The target is a phage tail assembly protein from Halomonas, possibly just one domain of it. The site is a largely helical surface, with hydrophobic side chains flanked by polar and charged ones.

Target sequence: MAEILNLDDLNNVLKQFKFQGSVYDICEISLGDFIALTAEQKTMEAKSKAGGITEAELVESYRRNVMRMIPTITADVLDKMTMRQVKTLLDFINAAALEEQLDEDQAKK

The starting binder is a three-helix miniprotein: SEEERADWFADLLEALMNFFITFPVIFAIREIRREAEERGEEDEEEIIEAILRLLEEAMKRYPEQREYLQRYYDEYKRQLQ

A model of the two together, with the target as the first chain:
Amino acid sequence: MAEILNLDDLNNVLKQFKFQGSVYDICEISLGDFIALTAEQKTMEAKSKAGGITEAELVESYRRNVMRMIPTITADVLDKMTMRQVKTLLDFINAAALEEQLDEDQAKK
Amino acid sequence: SEEERADWFADLLEALMNFFITFPVIFAIREIRREAEERGEEDEEEIIEAILRLLEEAMKRYPEQREYLQRYYDEYKRQLQ
């Protein structure tokens, strides 16, 4: 009988958060999303230098990238967050990714 | 107010720019470790020093995200001590 590789066993949930009674998973970024994210970073950096970023562009970038990290969330749910909740969530995502890498490196001692 | 919106915009822009550089940095750290494993490198201090050099270069490339990256640099530097 042939052996089956289950790639779903390798997919990591970095952290979880709760909003309006629901729990959401913050997941590792896919290859396709990583490629899109790096291209977007270059565009946003250029816009920042050339003439600034509009509020609409900033909000769209926020929605797009948070949804990349949180597969089950929708823009409709994100739009219900206060600005303080938005900032807190992004800070939490950034810290979760970095802390996971630090913990892995520390465990190799 | 107009001042509150400017503060909001700046805070979100900062957090989003931090987000954008986080994943390339993590990817590069993982590449340093993968390459060390391939060559049989067992000296953890040399691996950490390579990661610190990466973070120094990142802080030069992204000076507005220096404080964010400095925190990470300090955590890895502590591993040497």
């Amino acid at each position: 009988m042939a052996e089956i590789l289950n790639l779903d066993d390798l997919n990591n949930v970095l952290k979880q958060f709760k909003f309006q009674g629901s729990v959401y998973d913050i997941c590792e970024i896919s290859l396709g999303d990583f490629i899109a994210l790096t291209a977007e970073q270059k565009t946003m950096e250029a816009k920042s230098k050339a003439g600034g970023i509009t509020e609409a562009e900033l909000v769209e970038s926020y929605r797009r990238n948070v949804m990349r990290m949180i597969p089950t969330i929708t823009a409709d749910v994100l739009d219900k967050m206060t600005m303080r909740q938005v900032k807190t969530l992004l800070d939490f995502i950034n810290a979760a990714a970095l802390e996971e890498q630090l913990d892995e490196d520390q465990a190799k001692k | 107010s107009e001042e509150e919106r400017a503060d909001w915009f700046a805070d979100l822009l900062e957090a989003l720019m931090n987000f954008f550089i986080t994943f390339p940095v993590i990817f590069a750290i993982r590449e340093i470790r993968r390459e060390a494993e391939e060559r049989g490198e067992e000296d953890e201090e040399e691996i950490i020093e390579a990661i610190l050099r990466l973070l120094e270069e990142a802080m030069k490339r992204y000076p507005e995200q220096r404080e964010y990256l400095q925190r990470y640099y300090d955590e890895y530097k502590r591993q040497l001590q």

Every structure and outcome here comes from computation, and none has been measured. Each mutant is compared with the best design so far. Changed residues always belong to the binder, and the partners they touch to the target.

## Mutant 1

Q: What does M17Y/R30A do? In helix 1, Met17 rests on the target's Met44, and Arg30 hydrogen-bonds to Gln101.

A: It is a predicted loss. Both replacements only graze the target, so giving up two steady contacts probably explains it.

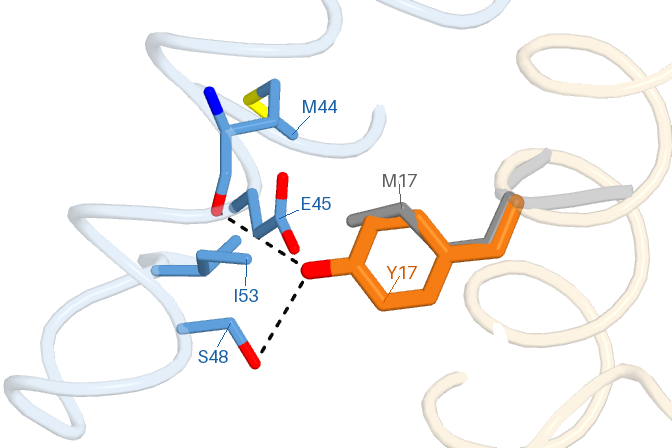
M17Y near Met44, Glu45, Ser48 and Ile53, with the old side chain gray, the new one orange and target residues blue. In every panel, a dashed line is a polar contact in that particular model; the text counts only contacts that most of the models share.

## Mutant 2

Q: How does E3I/A15S/R33W/Q79L fare? Glu3 has no steady partner, Ala15 meets Leu90 and Asn94, Arg33 pairs with Asp105 near Lys108, and Gln79 brushes Gln106 and Lys109.

A: This is expected to help, and all four changes carry forward. Ser15 adds hydrogen bonds to the target's Lys87 and Asp91, and Leu79 settles against Gln106. Trp33 hydrogen-bonds to Asp105 and lies against Lys108, plausibly relieving repulsion between positive charges. No single change can claim the credit.

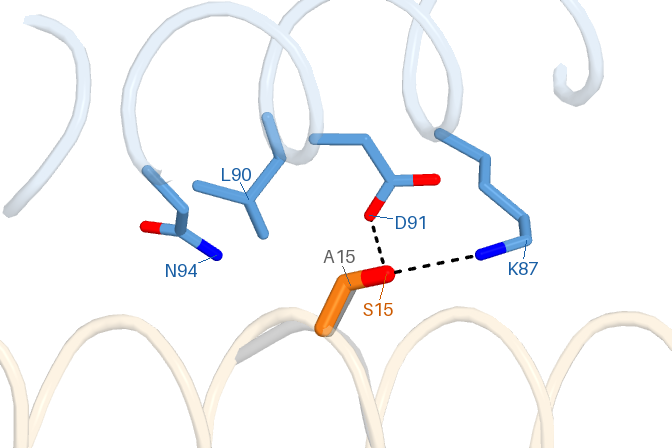
A15S beside the target's Lys87, Leu90, Asp91 and Asn94.

## Mutant 3

Q: What about M17F/E44A/Y72A/L79E? Met17 touches the target's Met44 and Glu45, binder Glu44 skims Lys108 and Lys109, Tyr72 meets Leu98, and Leu79 meets Gln106.

A: The prediction is essentially unchanged, so nothing is kept. Phe17 also reaches the target's Ser48 and Ile53, and Glu79 forms a salt bridge with Lys109, but Ala72 nearly loses Leu98. These effects may cancel.

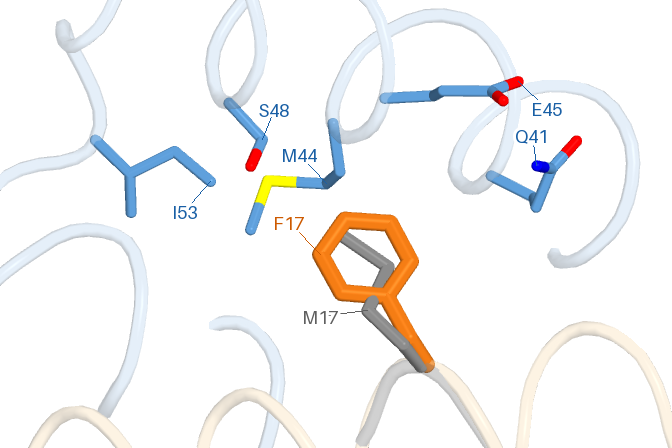
M17F with the target's Met44, Glu45, Ser48 and Ile53.

## Mutant 4

Q: What happens with F19Q/L79N? Phe19 sits among the target's Leu37, Asn65, Met69, Leu90, Ile93 and Asn94, while helix 3's Leu79 touches Gln106.

A: The pair is expected to hurt. Gln19 retains only Asn94. Asn79 gains hydrogen bonds, but they probably cannot repay the loss of a ring from a mostly hydrophobic pocket.

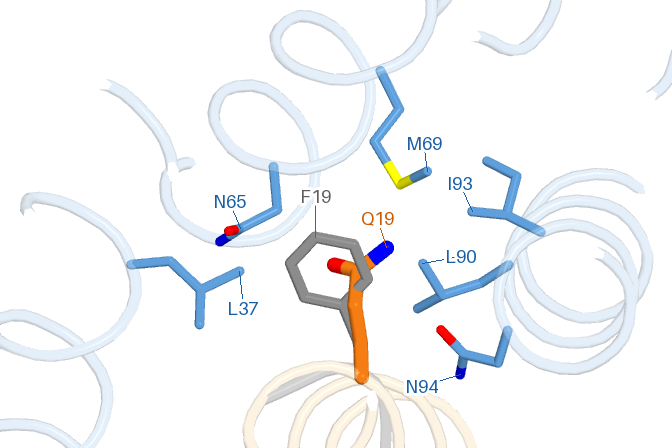
F19Q amid the target's Leu37, Asn65, Met69, Leu90, Ile93 and Asn94.

## Mutant 5

Q: And F9P/L16I? Phe9 covers the target's Ile53, Thr54, Glu55 and Leu58, and Leu16 contacts Ser61 and Leu90.

A: The result is a predicted loss. Pro9 touches only Met83, Ile16 shifts toward Leu58 and Tyr62, and binder Arg5 loses its salt bridge to Glu55. Proline removes the ring and may also distort helix 1.

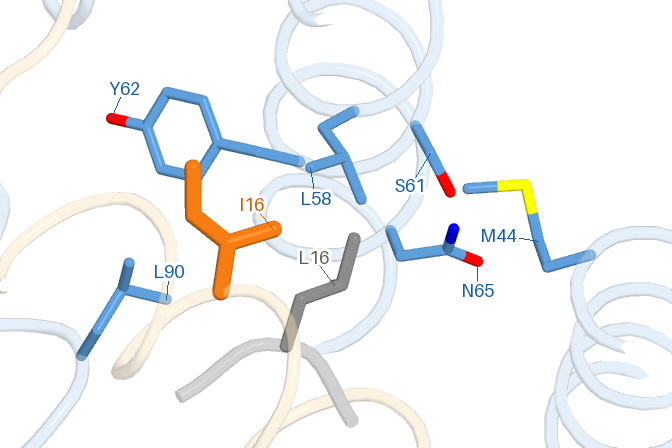
L16I near the target's Leu58, Ser61, Tyr62 and Leu90.

## Mutant 6

Q: Where does L12A/L16I/F27M/I29F lead? Along helix 1, Leu12 touches Leu58, Tyr62 and Val86; Leu16, Ser61 and Leu90; Phe27, Phe34; and Ile29, Gln101.

A: To a large predicted loss. The binder cannot be placed reliably on the target, so no new contacts can be read. Disturbing four hydrophobic contacts at once may be too much.

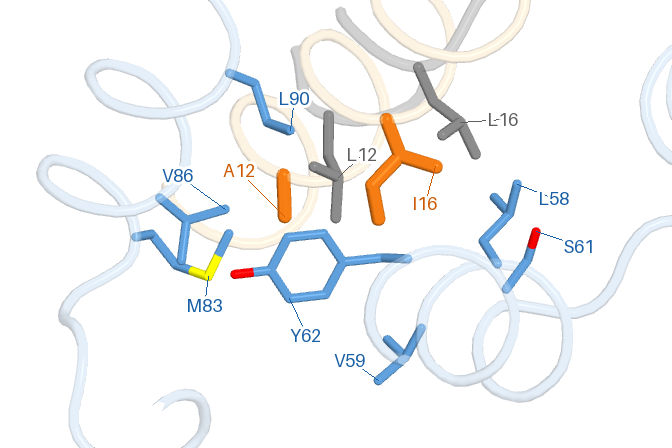
L16I and L12A with the target's Leu58, Ser61, Tyr62, Val86 and Leu90.

## Mutant 7

Q: What does S15E/F19W/R30Y bring? Ser15 hydrogen-bonds to the target's Lys87 and Asp91, Phe19 occupies the Met69 pocket, and Arg30 bonds to Gln101.

A: It is expected to hurt badly. Glu15 puts a negative charge beside Asp91, and Tyr30 has no steady partner. Trp19 keeps most pocket contacts, though its bulk may displace neighbors. Any of the three could contribute.

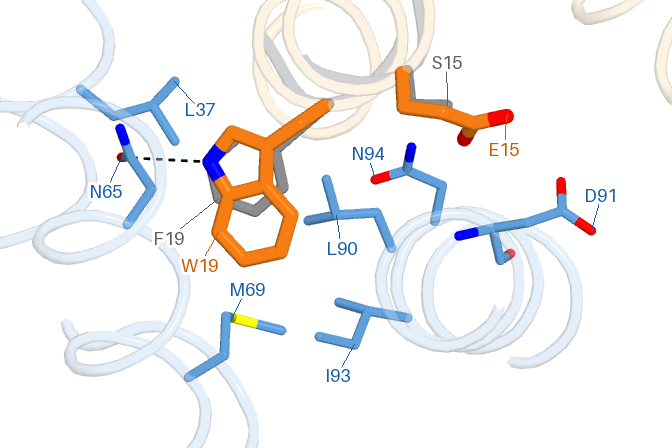
F19W and S15E near the target's Leu37, Asn65, Met69, Asp91 and Asn94.

## Mutant 8

Q: How about F9H/R30Q/Y76F? Phe9 lies on the patch around the target's Leu58, Arg30 bonds to Gln101, and Tyr76 touches Leu102 and hydrogen-bonds to Asp105.

A: A loss is predicted. His9 bonds to the backbone of Ile53 but covers less of the patch. Gln30 keeps its bond, while Phe76 lacks the hydroxyl to bond with Asp105. The changes at 9 and 76 seem the likelier causes.

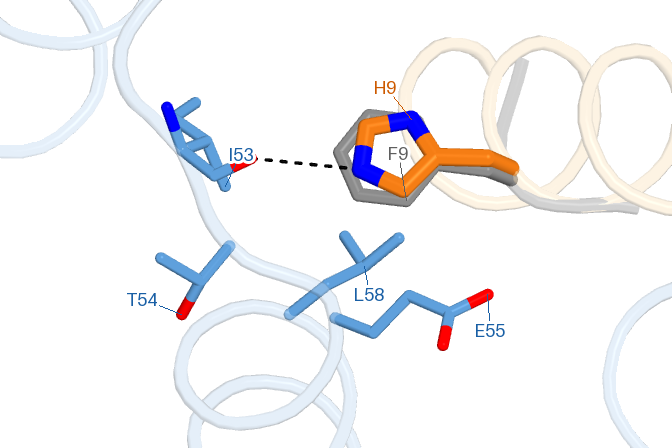
F9H against the target's Ile53, Thr54, Glu55 and Leu58.

## Mutant 9

Q: What comes of W8L/P24I? Trp8 leans on the target's Glu55, Val59 and Met83, and Pro24, within helix 1, hardly reaches Phe34.

A: A predicted gain, and both changes stay. Leu8 meets the target's Arg84, Ile24 meets Gln41, and binder Leu12 picks up Met83 and Lys87. Removing proline may steady the helix, and the smaller residue at 8 may let it seat differently.

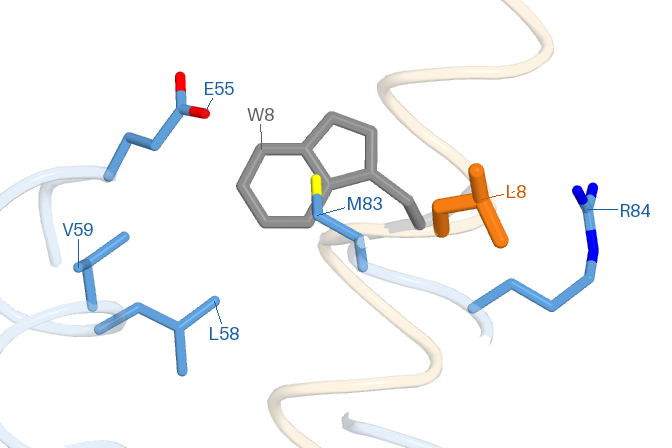
W8L near the target's Glu55, Val59, Met83 and Arg84.

## Mutant 10

Q: What does F9P/E75A do on this background? Phe9 still spans the target's Ile53, Thr54, Glu55 and Leu58, and Glu75 touches Leu102.

A: It is expected to hurt. Ala75 keeps its contact, but Pro9 only skims the target, and binder Arg5 again loses Glu55. The repeated pattern points toward the proline.

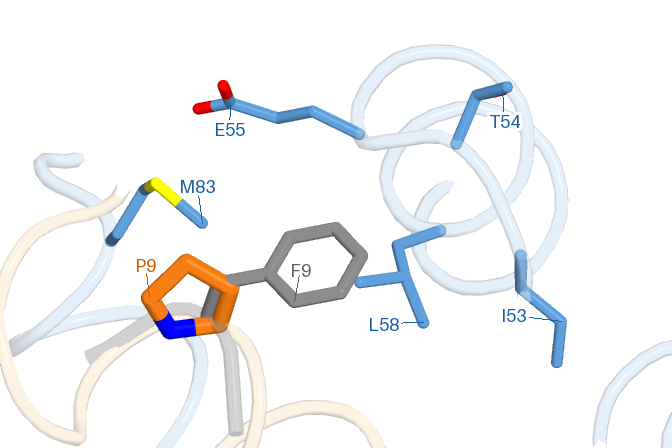
F9P beside the target's Ile53, Thr54, Glu55, Leu58 and Met83.

## Mutant 11

Q: How does F19I/I26V/R30K/L80I turn out? Phe19 fills its pocket, Ile26 touches Ala97, Leu98 and Gln101, Arg30 bonds to Gln101, and Leu80 grazes Lys109.

A: The predicted loss is large. Ile19 no longer reaches the target's Leu37 or Asn65, Val26 drops Ala97, and Ile80 has no steady contact. Lys30 adds a salt bridge to Glu104, apparently too little to offset the thinner packing.

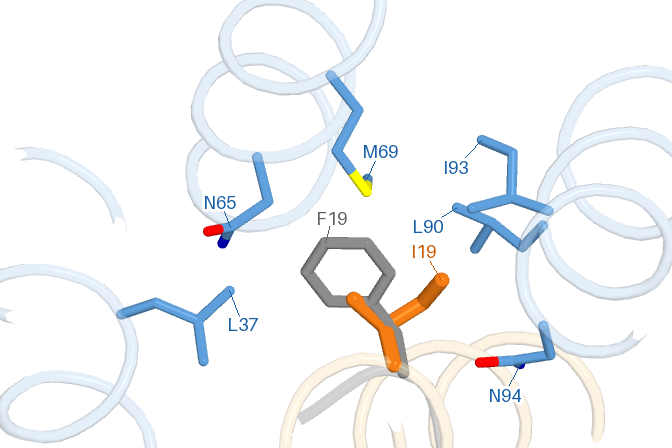
F19I among the target's Leu37, Asn65, Met69, Leu90, Ile93 and Asn94.

## Mutant 12

Q: What about F9W/L16R/F23Y/F27Y? Phe9 covers the Leu58 patch, Leu16 touches Ser61, Phe23 meets Ile29, Leu37, Met69 and Ala97, and Phe27 meets Ile29 and Phe34.

A: This is expected to hurt substantially. Trp9 loses the target's Ile53 and Thr54, Tyr23 trades Leu37 for Phe34, and Tyr27 loses Ile29. Arg16 finds Glu40 and several hydrogen bonds, but burying its charge may cost more than they return.

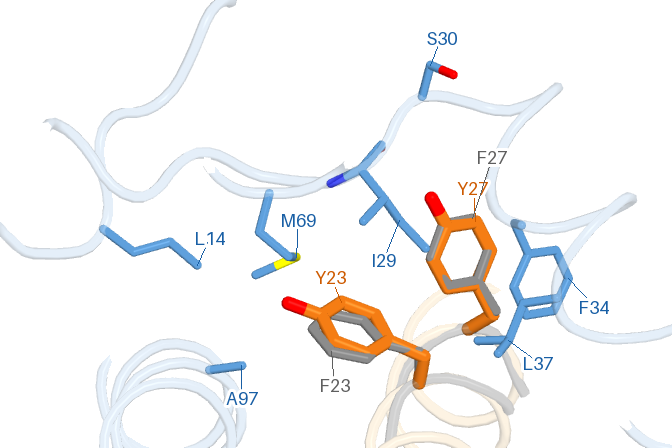
F23Y and F27Y with the target's Ile29, Phe34, Leu37, Met69 and Ala97.

## Mutant 13

Q: And F19M/F27L/W33F/Y76S? Phe19 sits in its pocket, Phe27 touches the target's Ile29 and Phe34, and Trp33 and Tyr76 both hydrogen-bond to Asp105.

A: These add up to a predicted loss. Met19 misses the target's Leu37 and Ile93, Leu27 misses Ile29, and both bonds to Asp105 vanish. The smaller side chains probably leave the surface underfilled.

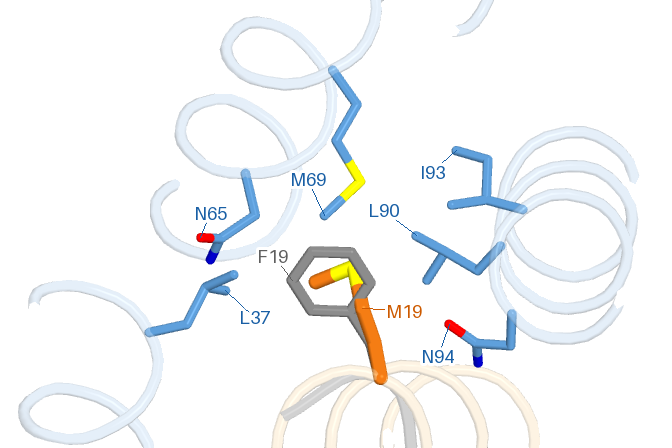
F19M surrounded by the target's Leu37, Asn65, Met69, Leu90, Ile93 and Asn94.

## Mutant 14

Q: What happens with I21V/F27Y/R30K? Ile21 touches the target's Gln41, Phe27 touches Ile29 and Phe34, and Arg30 bonds to Gln101.

A: The prediction holds about level, and the best design so far stands. Val21 loses contact, Tyr27 keeps both partners, and Lys30 keeps Gln101 while adding Glu104. Tyr27 and Lys30 look tolerable, suggesting that other changes drove the losses in mutants 11 and 12.

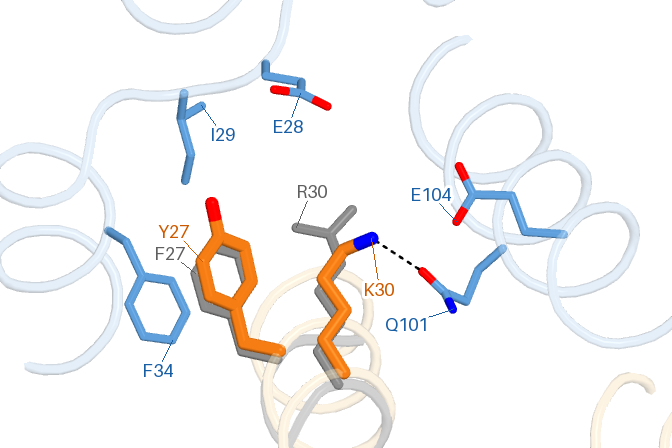
F27Y and R30K near the target's Ile29, Phe34, Gln101 and Glu104.

## Mutant 15

Q: How does E45D/Y72I/Y76W fare? Helix 2's Glu45 brushes the target's Lys109, Tyr72 rests on Leu98, and Tyr76 contacts Leu102 and Asp105.

A: It is expected to help, and all three changes are kept. Asp45 forms a salt bridge with Lys109, and Ile72 holds Leu98. Trp76 preserves the hydrogen bond to Asp105 while also reaching Leu98 and Gln101. Broader packing and the new charge pair may both contribute.

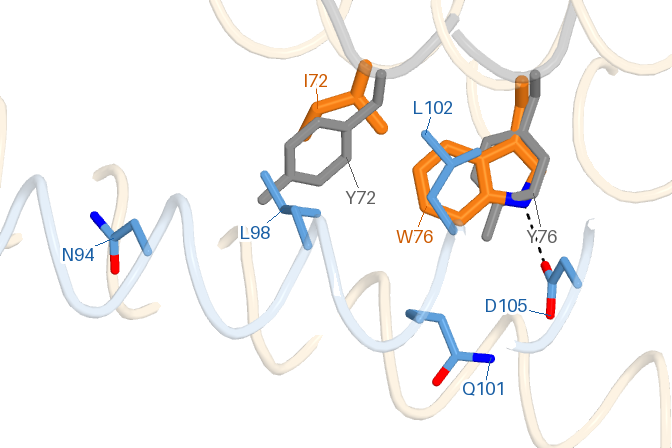
Y76W and Y72I against the target's Leu98, Gln101, Leu102 and Asp105.

## Mutant 16

Q: What does F20L/F23T/W33K/W76H do? Phe20 touches the target's Leu37, Glu40, Gln41 and Met44, Phe23 lies against Met69 and its neighbors, and both tryptophans bond to Asp105.

A: A large loss is predicted. Leu20 keeps only Glu40 and Gln41, Thr23 only Ile29 and Leu37, and His76 only Leu102. Lys33 forms salt bridges with Glu104 and Asp105, which probably cannot replace so much aromatic packing.

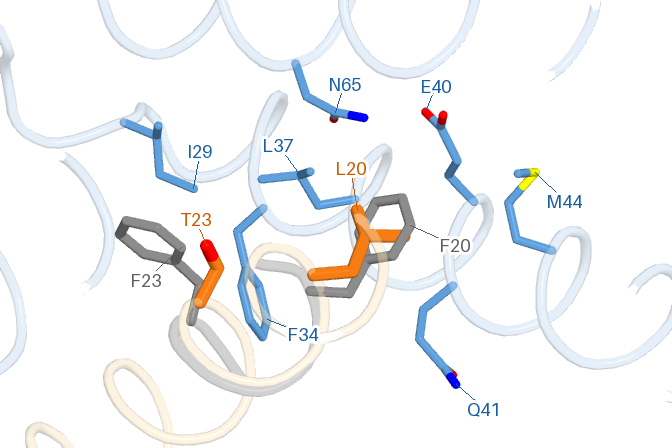
F20L and F23T near the target's Ile29, Leu37, Glu40, Gln41 and Met44.

## What the target wants

The best design overall is mutant 15, which includes the changes from mutants 2 and 9. It is a large predicted gain over the start, with a confidently modelled interface.

Final sequence: SEIERADLFADLLESLMNFFITFIVIFAIREIWREAEERGEEDEDEIIEAILRLLEEAMKRYPEQREYLQRIYDEWKRLLQ

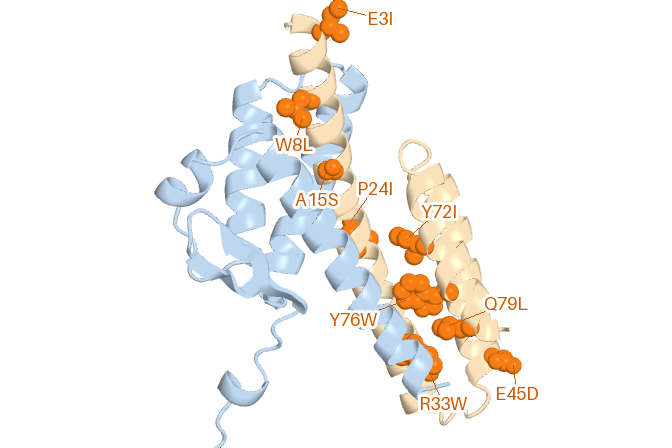
The final complex, with the target pale blue, the binder pale orange and side chains that differ from the start as orange spheres.

Most changes came in groups, so lessons about single positions are inferences. The predictions favor a hydrophobic face on the binder's helix 1: Phe9 over the target's Leu58, leucines at 12 and 16, and Phe19, Phe20 and Phe23 around the target's Leu37. Every mutant replacing Phe9 or Phe19 is a predicted loss, whether the substitute is larger or smaller.

Around that core, they favor a small hydrogen-bonding residue at binder position 15, an aromatic at 27 and a positive side chain at 30. Tryptophans at 33 and 76 both pack and bond to the target's Asp105, while binder Asp45 pairs with Lys109.

They disfavor proline within helix 1, a negative charge beside the target's Asp91, and trading core packing for extra polar contacts.